Fitting an antibody to an acidic protein surface

How can a binder cover a patch rich in carboxylates, which repel other acids and are costly to strip of water, while also fitting the nonpolar side chains nearby? That problem is posed by this site on a nuclear transport factor 2 family protein from Mycobacteriales.

Target sequence: MTLDLRHIASMFYDAVAGGDVPALREVVSSSFAEDAWLRRPESLPGGGVCDGRDHILAFMEKAVGKVPLVVRAIDVNGAGTEAYAHIEITLGETSTSALEWWSYAGGQVVSVKAFYWDTAAMVGAG

Starting antibody Fv, heavy and light chains: VH: EVQLVESGGGLVQPGGSLRLSCAASGFAISEYIMHWVRQAPGKGLEWVAYINTDDGGTDYADSVKGRFTISADTSKNTAYLQMNSLRAEDTAVYYCSRNRRETGKRFLLKYWGQGTLVTVSS VL: DIQMTQSPSSLSASVGDRVTITCRASQAIDDKLAWYQQKPGKAPKLLIYAADILKSGVPSRFSGSGSGTDFTLTISSLQPEDFATYYCQSYYNGATFGQGTKVEIK

In silico complex, binder last:
């Protein structure tokens, strides 16, 4: 396995921002654990836990190309097992910064957790 | 590749004891919640017990509470089910399974071993 | 405790038939419902989870629907290899199985 966590997260965000469904499917299928999970705030439309790689992909395919996203930084710990992505995300005309916490083990992404600076504003937008 | 291999089943008389083992490979049980699920001949599936290998937390189905003890040895990557005071009703194939700890008590059981048969007969 | 009631208990159908199996939870479980297939002498195999998400590698003739308390597994065109017993499972809080539905091929 030659892909590290920084590269995987970068490919993921590039696919989402570019509306590239085939690229998204490839990075999730090849780099996420089968039992990986993704969590967004429960209060958001579609929030809560996607439990499993298949669920993550089904959820993300609905989002690709519909949510403008800019990556400001990706910081990876020294062991390459945790990444913190600072992104800007826009729903409709409402924008907020967010942090997404990636965990990586056994050569695969095991979890992604989303934390929005202004979750209340995003509830109305979405 | 994730594998779960159950062993230790056999014929035992009512009131007897038996210890089942679930040897895991392809993952570390220290990262998971381990489960036992059983199926009596010709009957449906019944969840039996879990152990959270992080904090040692356990719970049991009412039908086995006080008689069965689930445990784990993370150094051997193996979960166990100690079954005491066995009854004819405990006759079943016993399966081992797992779920990822981070999903809490949402016990989606994606991986199953082949099972080991326990027969309790006088 | 969540109880799962599955129906019918058994059915017979011909190859090519559309088969529908239902599962009812004793309380709302959102979409936290799984379907398993079990063939004689084998461990259960996960088909569907989150009510309608098909597990990778499962044939597309299988589908699931429902939320809350009422759930359905559908096999759109029954094949000979679909002879099996099917179980629903709530995973909303813990693991609770339905009683099973045996599907027999005529």
């Amino acid at each position: 396995m030659t892909l590290d966590l920084r590269h995987i997260a970068s490919m993921f965000y590039d696919a989402v921002a570019g509306g590239d469904v085939p690229a998204l499917r490839e990075v999730v299928s090849s780099s996420f654990a089968e039992d990986a999970w993704l969590r967004r705030p429960e209060s958001l439309p579609g929030g809560g836990v996607c439990d499993g790689r298949d669920h993550i992909l089904a959820f993300m395919e609905k989002a690709v190309g519909k949510v403008p996203l800019v990556v400001r930084a990706i910081d990876v710990n020294g062991a390459g097992t945790e990444a913190y992505a600072h992104i800007e995300i826009t729903l409709g005309e409402t924008s907020t910064s967010a942090l997404e916490w990636w965990s990586y083990a056994g050569g695969q992404v095991v979890s992604v957790k989303a934390f929005y600076w202004d979750t209340a504003a995003m509830v109305g937008a979405g | 590749e994730v594998q779960l291999v159950e062993s230790g089943g056999g014929l035992v008389q009512p009131g007897g004891s038996l210890r089942l083992s679930c040897a895991a490979s392809g993952f570390a049980i220290s990262e998971y919640i381990m489960h036992w699920v059983r199926q009596a001949p010709g009957k449906g599936l019944e969840w039996v017990a879990y152990i959270n290998t992080d904090d040692g937390g356990t719970d049991y189905a009412d039908s086995v509470k006080g008689r069965f003890t689930i445990s784990a040895d993370t150094s051997k990557n193996t979960a166990y089910l100690q079954m005491n005071s066995l009854r004819a009703e405990d006759t079943a194939v016993y399966y081992c399974s797992r779920n990822r700890r981070e999903t809490g008590k949402r016990f989606l059981l994606k991986y199953w071993g082949q099972g080991t048969l326990v027969t309790v007969s006088s | 405790d969540i109880q799962m009631t599955q129906s019918p208990s058994s059915l017979s159908a011909s190859v090519g038939d559309r088969v529908t199996i239902t599962c009812r939870a004793s309380q709302a479980i959102d979409d936290k419902l799984a379907w398993y297939q079990q063939k004689p002498g084998k461990a259960p195999k996960l088909l569907i989870y989150a009510a309608d998400i098909l597990k990778s590698g499962v044939p597309s003739r299988f589908s699931g629907s429902g939320s809350g308390t009422d759930f359905t597994l559908t096999i759109s065109s029954l094949q000979p290899e679909d002879f099996a017993t099917y179980y629903c499972q709530s995973y909303y809080n813990g693991a609770t199985f339905g009683q099973g539905t045996k599907v027999e091929i005529k």

All structures and binding effects here are computed estimates that experiments would need to confirm. Numbering runs sequentially along each chain rather than following an antibody scheme. Antibody residues are marked heavy or light. Each candidate carries one substitution and is compared with the template, the best design so far.

1. Is it true that L to I at heavy position 108 would impair recognition of the target? No, predicted recognition improves greatly. This CDR-H3 residue only grazes target D51 in either form, but heavy R100 gains a salt bridge to D51, heavy K110 packs against D51, and heavy T103 meets target V49. Branching nearer the backbone may settle the loop in a more useful position. The candidate becomes the template.

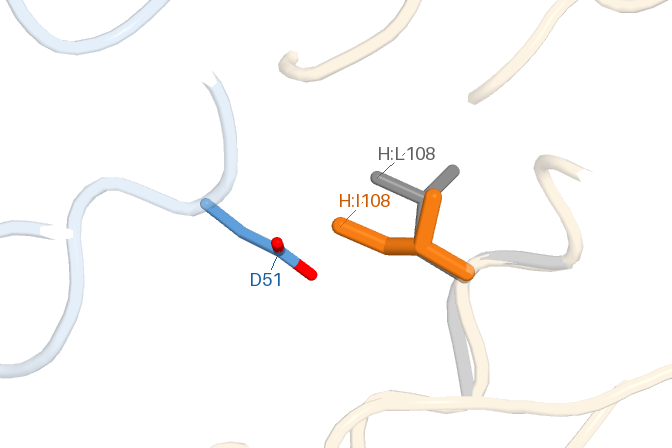
L to I at heavy position 108 near target D51, with the old binder overlaid on the new pose, the old side chain gray, the new one orange and target residues blue. Only one of the repeated predictions is pictured each time, with dashes for its possible hydrogen bonds; a bond that most other predictions lack is treated as absent in the text.

2. Is Y to E at light position 49 harmful or helpful to the modelled complex? Very harmful. This framework tyrosine packs on target H55 and hydrogen-bonds to the backbone of target D51 and H55; with glutamate, no reliable pose emerges. A negative charge so near target D51 and D54 is probably repelled. The template stays.

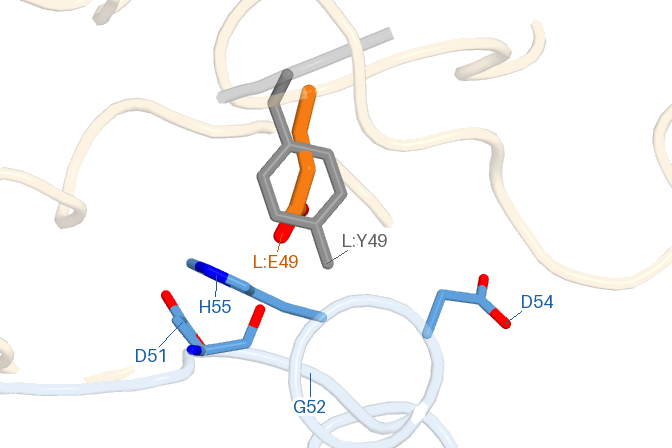
Y to E at light position 49, with target D51, G52, D54 and H55.

3. Would K to N at light position 55 likely compromise the hold on the target? Yes, severely, by prediction. The CDR-L2 lysine forms a salt bridge with target E34, which short, neutral asparagine cannot reproduce. The candidate has no dependable pose, suggesting that this charge pair is an anchor, and it is dropped.

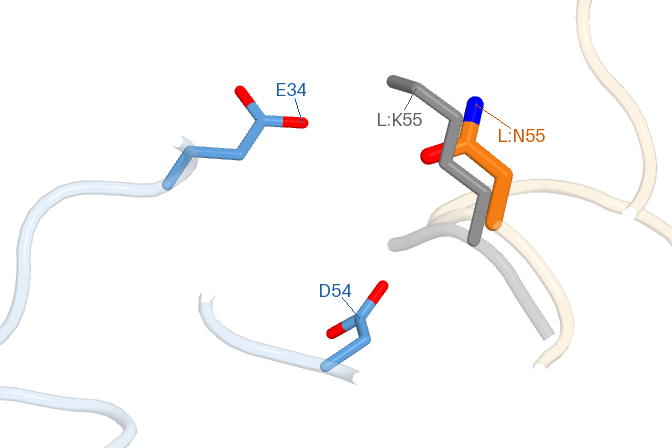
K to N at light position 55, with target E34 and D54.

4. Is K to F at heavy position 110 a gain or a loss for predicted binding? A gain. The CDR-H3 lysine has a salt bridge and a backbone hydrogen bond to target D51, whereas phenylalanine packs on target E34 and D35. Heavy R100 also gives up its bridge to D51 and packs on target V110, while heavy R106 replaces heavy T103 against target V49, despite nearing the like charge of target R39. Even acidic residues have nonpolar carbons to cover, and that packing apparently outweighs the lost charge pairs. This is the new template.

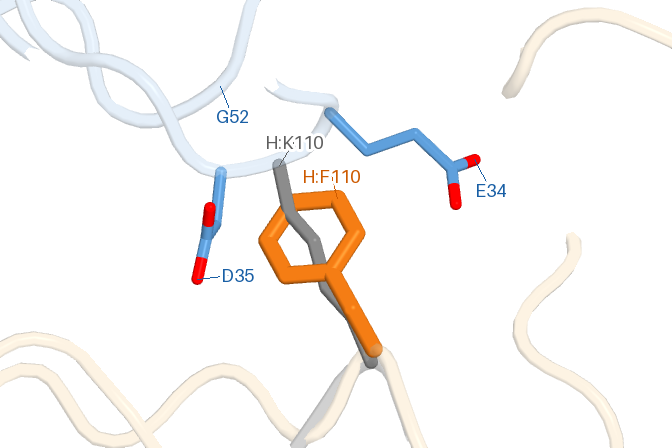
K to F at heavy position 110, with target E34, D35 and G52 and the old binder overlaid on the new pose.

5. With E to D at heavy position 102, is the antibody expected to bind less or more avidly? More avidly. Glutamate packs on target W37, while the shorter aspartate only brushes W37 and target R39. Elsewhere, heavy R101 gains a backbone hydrogen bond to W37, heavy E31 packs on target A105, and heavy F110 reaches target G52. Trimming the side chain may let CDR-H3 sit closer. The substitution is carried forward.

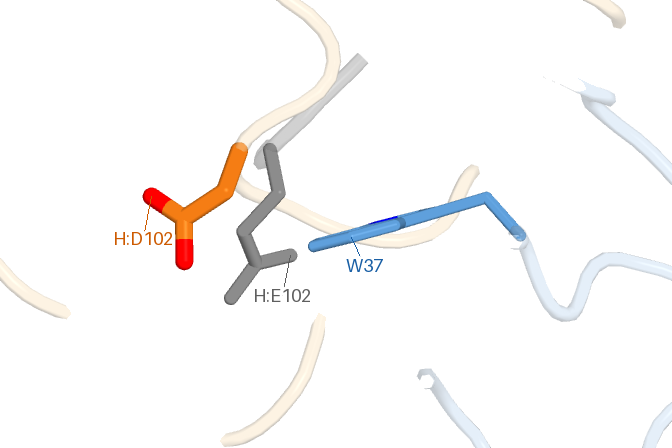
E to D at heavy position 102, with target W37.

6. Does Y to T at heavy position 32 give a stronger binder, a weaker one or no change? A much weaker one is predicted. In the template, this CDR-H1 tyrosine makes only glancing contact with target A33, D35 and V110, yet threonine leaves no convincing pose. Such light contacts do not explain the loss; the ring may support the neighboring loops. The template is kept.

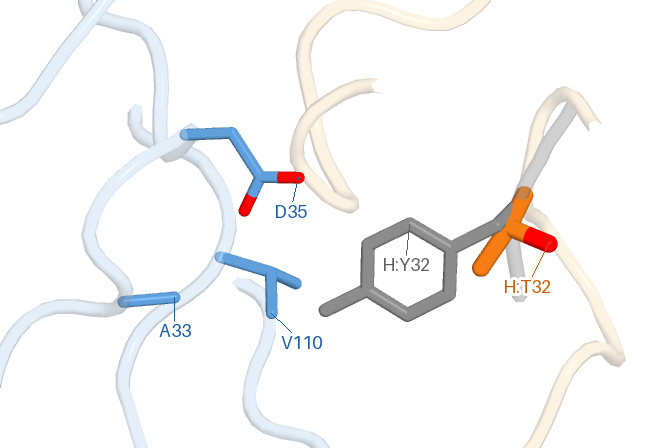
Y to T at heavy position 32, overlaid on the earlier design's pose, with target A33, D35 and V110.

7. F to A at heavy position 110 would impair recognition: true or false? True, and the predicted loss is large. The ring covers target E34, D35 and G52, but alanine keeps no stable contact. Heavy R98 loses its salt bridge to D35 as heavy R100 picks one up, and packing on target A105 and W37 is lost. The ring seems to help seat the surrounding residues, and it stays.

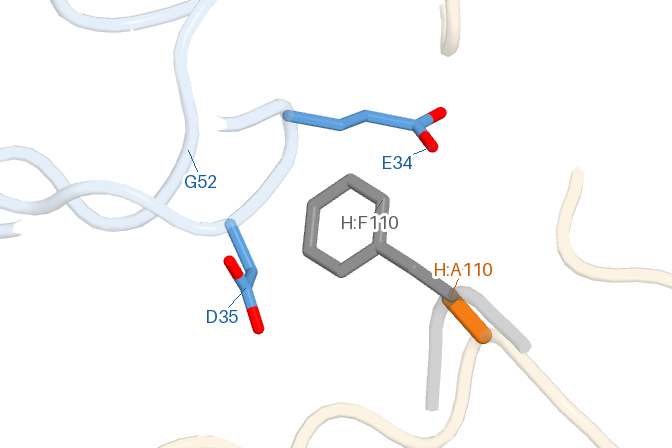
F to A at heavy position 110, with target E34, D35 and G52.

8. Does E to F at heavy position 31 help or harm the computed complex? It harms it. Both side chains pack on target A105 from CDR-H1, and heavy D102 even gains packing on target W37, so the contacts do not account for the result. Perhaps this spot suits a flexible, charged residue better than a ring. The template is unchanged.

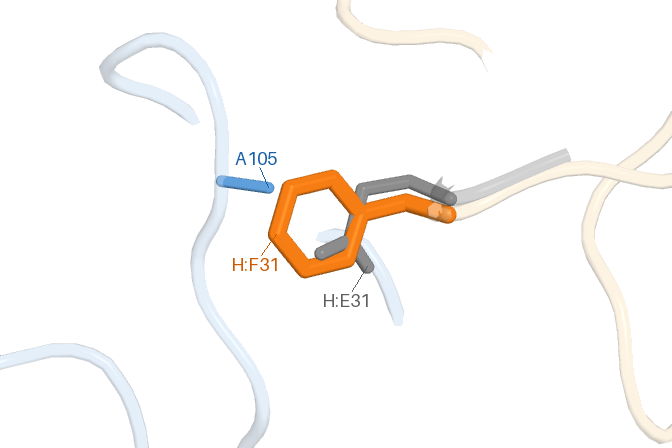
E to F at heavy position 31, with target A105.

9. Would E to Y at heavy position 31 loosen the predicted hold? Yes, it would. Tyrosine likewise keeps the packing on target A105, with heavy D102 again meeting target W37. Adding a hydroxyl does not rescue the ring, which suggests that bulk or the missing charge is the trouble. Glutamate remains.

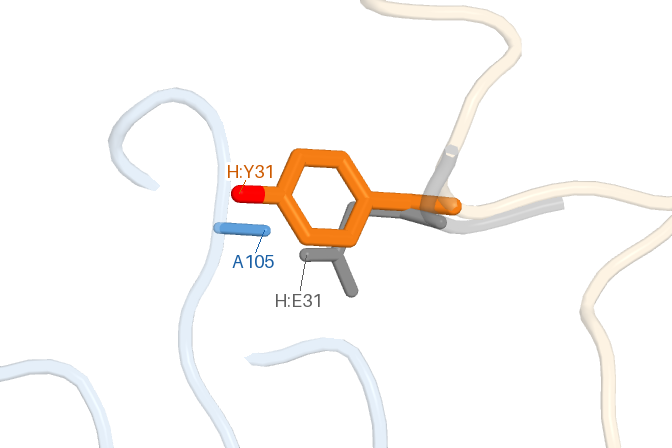
E to Y at heavy position 31, with target A105.

10. Does modelled binding gain or lose from D to F at heavy position 102? It loses. Like aspartate, phenylalanine only skims target W37 and R39, so no ring stacking results, and heavy E31 loses its packing on target A105. Since aspartate also beats glutamate, a compact side chain seems to fit best. The candidate is set aside.

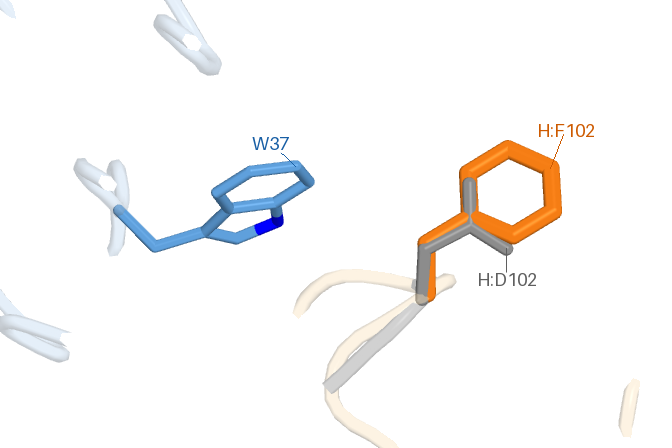
D to F at heavy position 102, with target W37.

11. Should Y to R at heavy position 32 make predicted binding less or more avid? Far less avid. Arginine could in principle pair with target D35, which tyrosine only brushes, but no credible pose is found. With threonine also faring badly, the ring's shape probably matters more than charge here. The template stands.

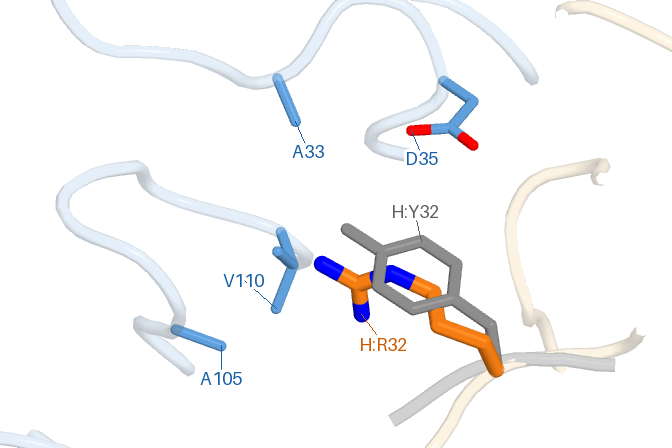
Y to R at heavy position 32, overlaid on the earlier design's pose, with target A33, D35, A105 and V110.

12. Where does F to P at heavy position 110 fall: stronger, weaker or unchanged? Much weaker, by computation. Proline makes no lasting contact in place of the packing on target E34, D35 and G52. Heavy R100 gains a bridge to D35, but heavy E31 leaves target A105, and hydrogen bonds from heavy R101 to target W37 and light Y49 to target D54 disappear. Like alanine, proline probably lacks the reach, and it may also distort the loop. Phenylalanine is retained.

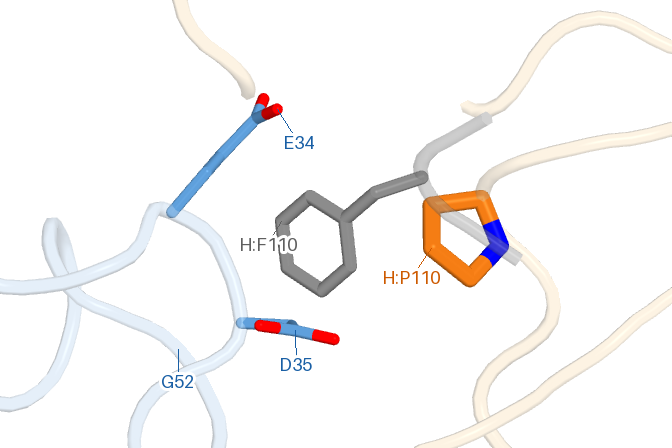
F to P at heavy position 110, with target E34, D35 and G52.

13. Is it true that I to L at light position 53 would impair recognition? True, according to the prediction. The CDR-L2 isoleucine packs on target D54 and H55, while leucine keeps only H55, although heavy D102 gains packing on target W37. Isoleucine's branching seems better matched to this helix. The template does not change.

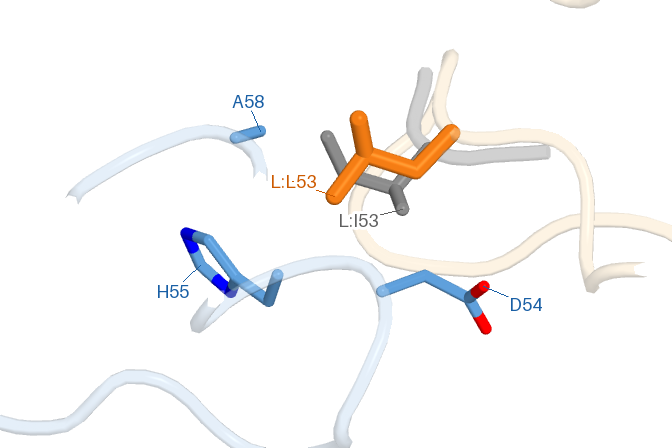
I to L at light position 53, with target D54, H55 and A58.

14. Is Y to S at light position 49 harmful or helpful to the modelled complex? Neither; it is roughly neutral. Tyrosine now packs on target D51, G52, D54 and H55 and hydrogen-bonds to D54 and H55, whereas serine scarcely touches D51. New packing by heavy R106 on D51 and heavy Y111 on target D35 may compensate. Glutamate's earlier loss therefore probably reflects its charge more than the missing ring. The template keeps tyrosine.

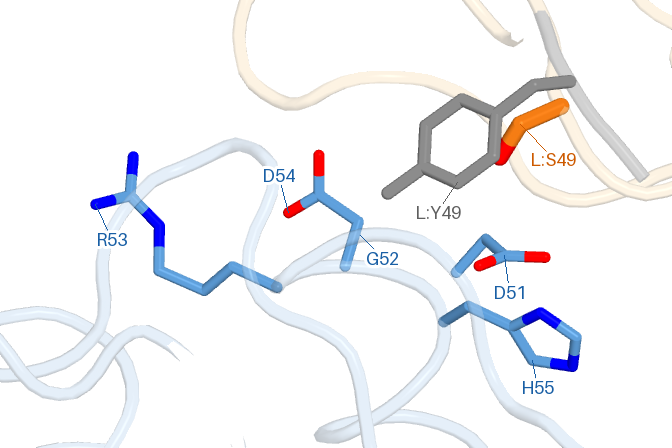
Y to S at light position 49, with target D51, G52, R53, D54 and H55.

The best design is candidate 5, which combines L to I at position 108, K to F at position 110 and E to D at position 102, all in the heavy chain. Its interface is confidently modelled, and it is predicted to bind far better than the start.

Final sequences: VH: EVQLVESGGGLVQPGGSLRLSCAASGFAISEYIMHWVRQAPGKGLEWVAYINTDDGGTDYADSVKGRFTISADTSKNTAYLQMNSLRAEDTAVYYCSRNRRDTGKRFILFYWGQGTLVTVSS VL: DIQMTQSPSSLSASVGDRVTITCRASQAIDDKLAWYQQKPGKAPKLLIYAADILKSGVPSRFSGSGSGTDFTLTISSLQPEDFATYYCQSYYNGATFGQGTKVEIK

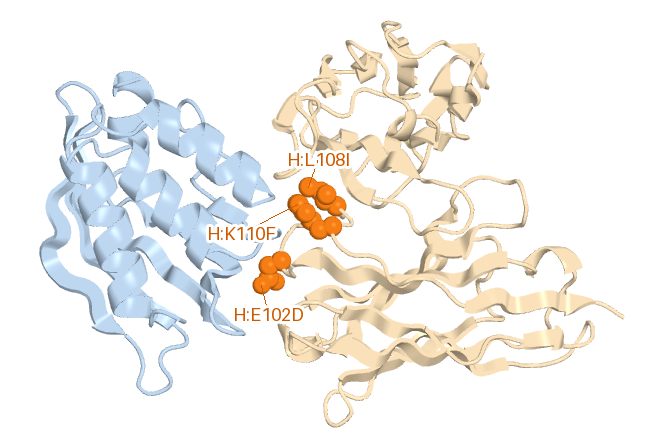
The whole final complex, with the target pale blue, the binder pale orange and side chains that differ from the start as orange spheres.

For this target, the predictions favor selective charge pairing combined with close packing. Light K55 pairs with target E34, while heavy R98 and R106, neither varied here, pair with target D35 and D51. Heavy position 110 favors a phenylalanine ring over target E34, D35 and G52. Isoleucine suits heavy 108 and light 53, a short acid suits heavy 102, and heavy 32 favors tyrosine despite its faint contacts. Light 49 accepts neutral tyrosine or serine. The predictions argue against an acid at light 49, loss of the charge at light 55, small residues at heavy 110, rings at heavy 31 or 102, and threonine or arginine at heavy 32.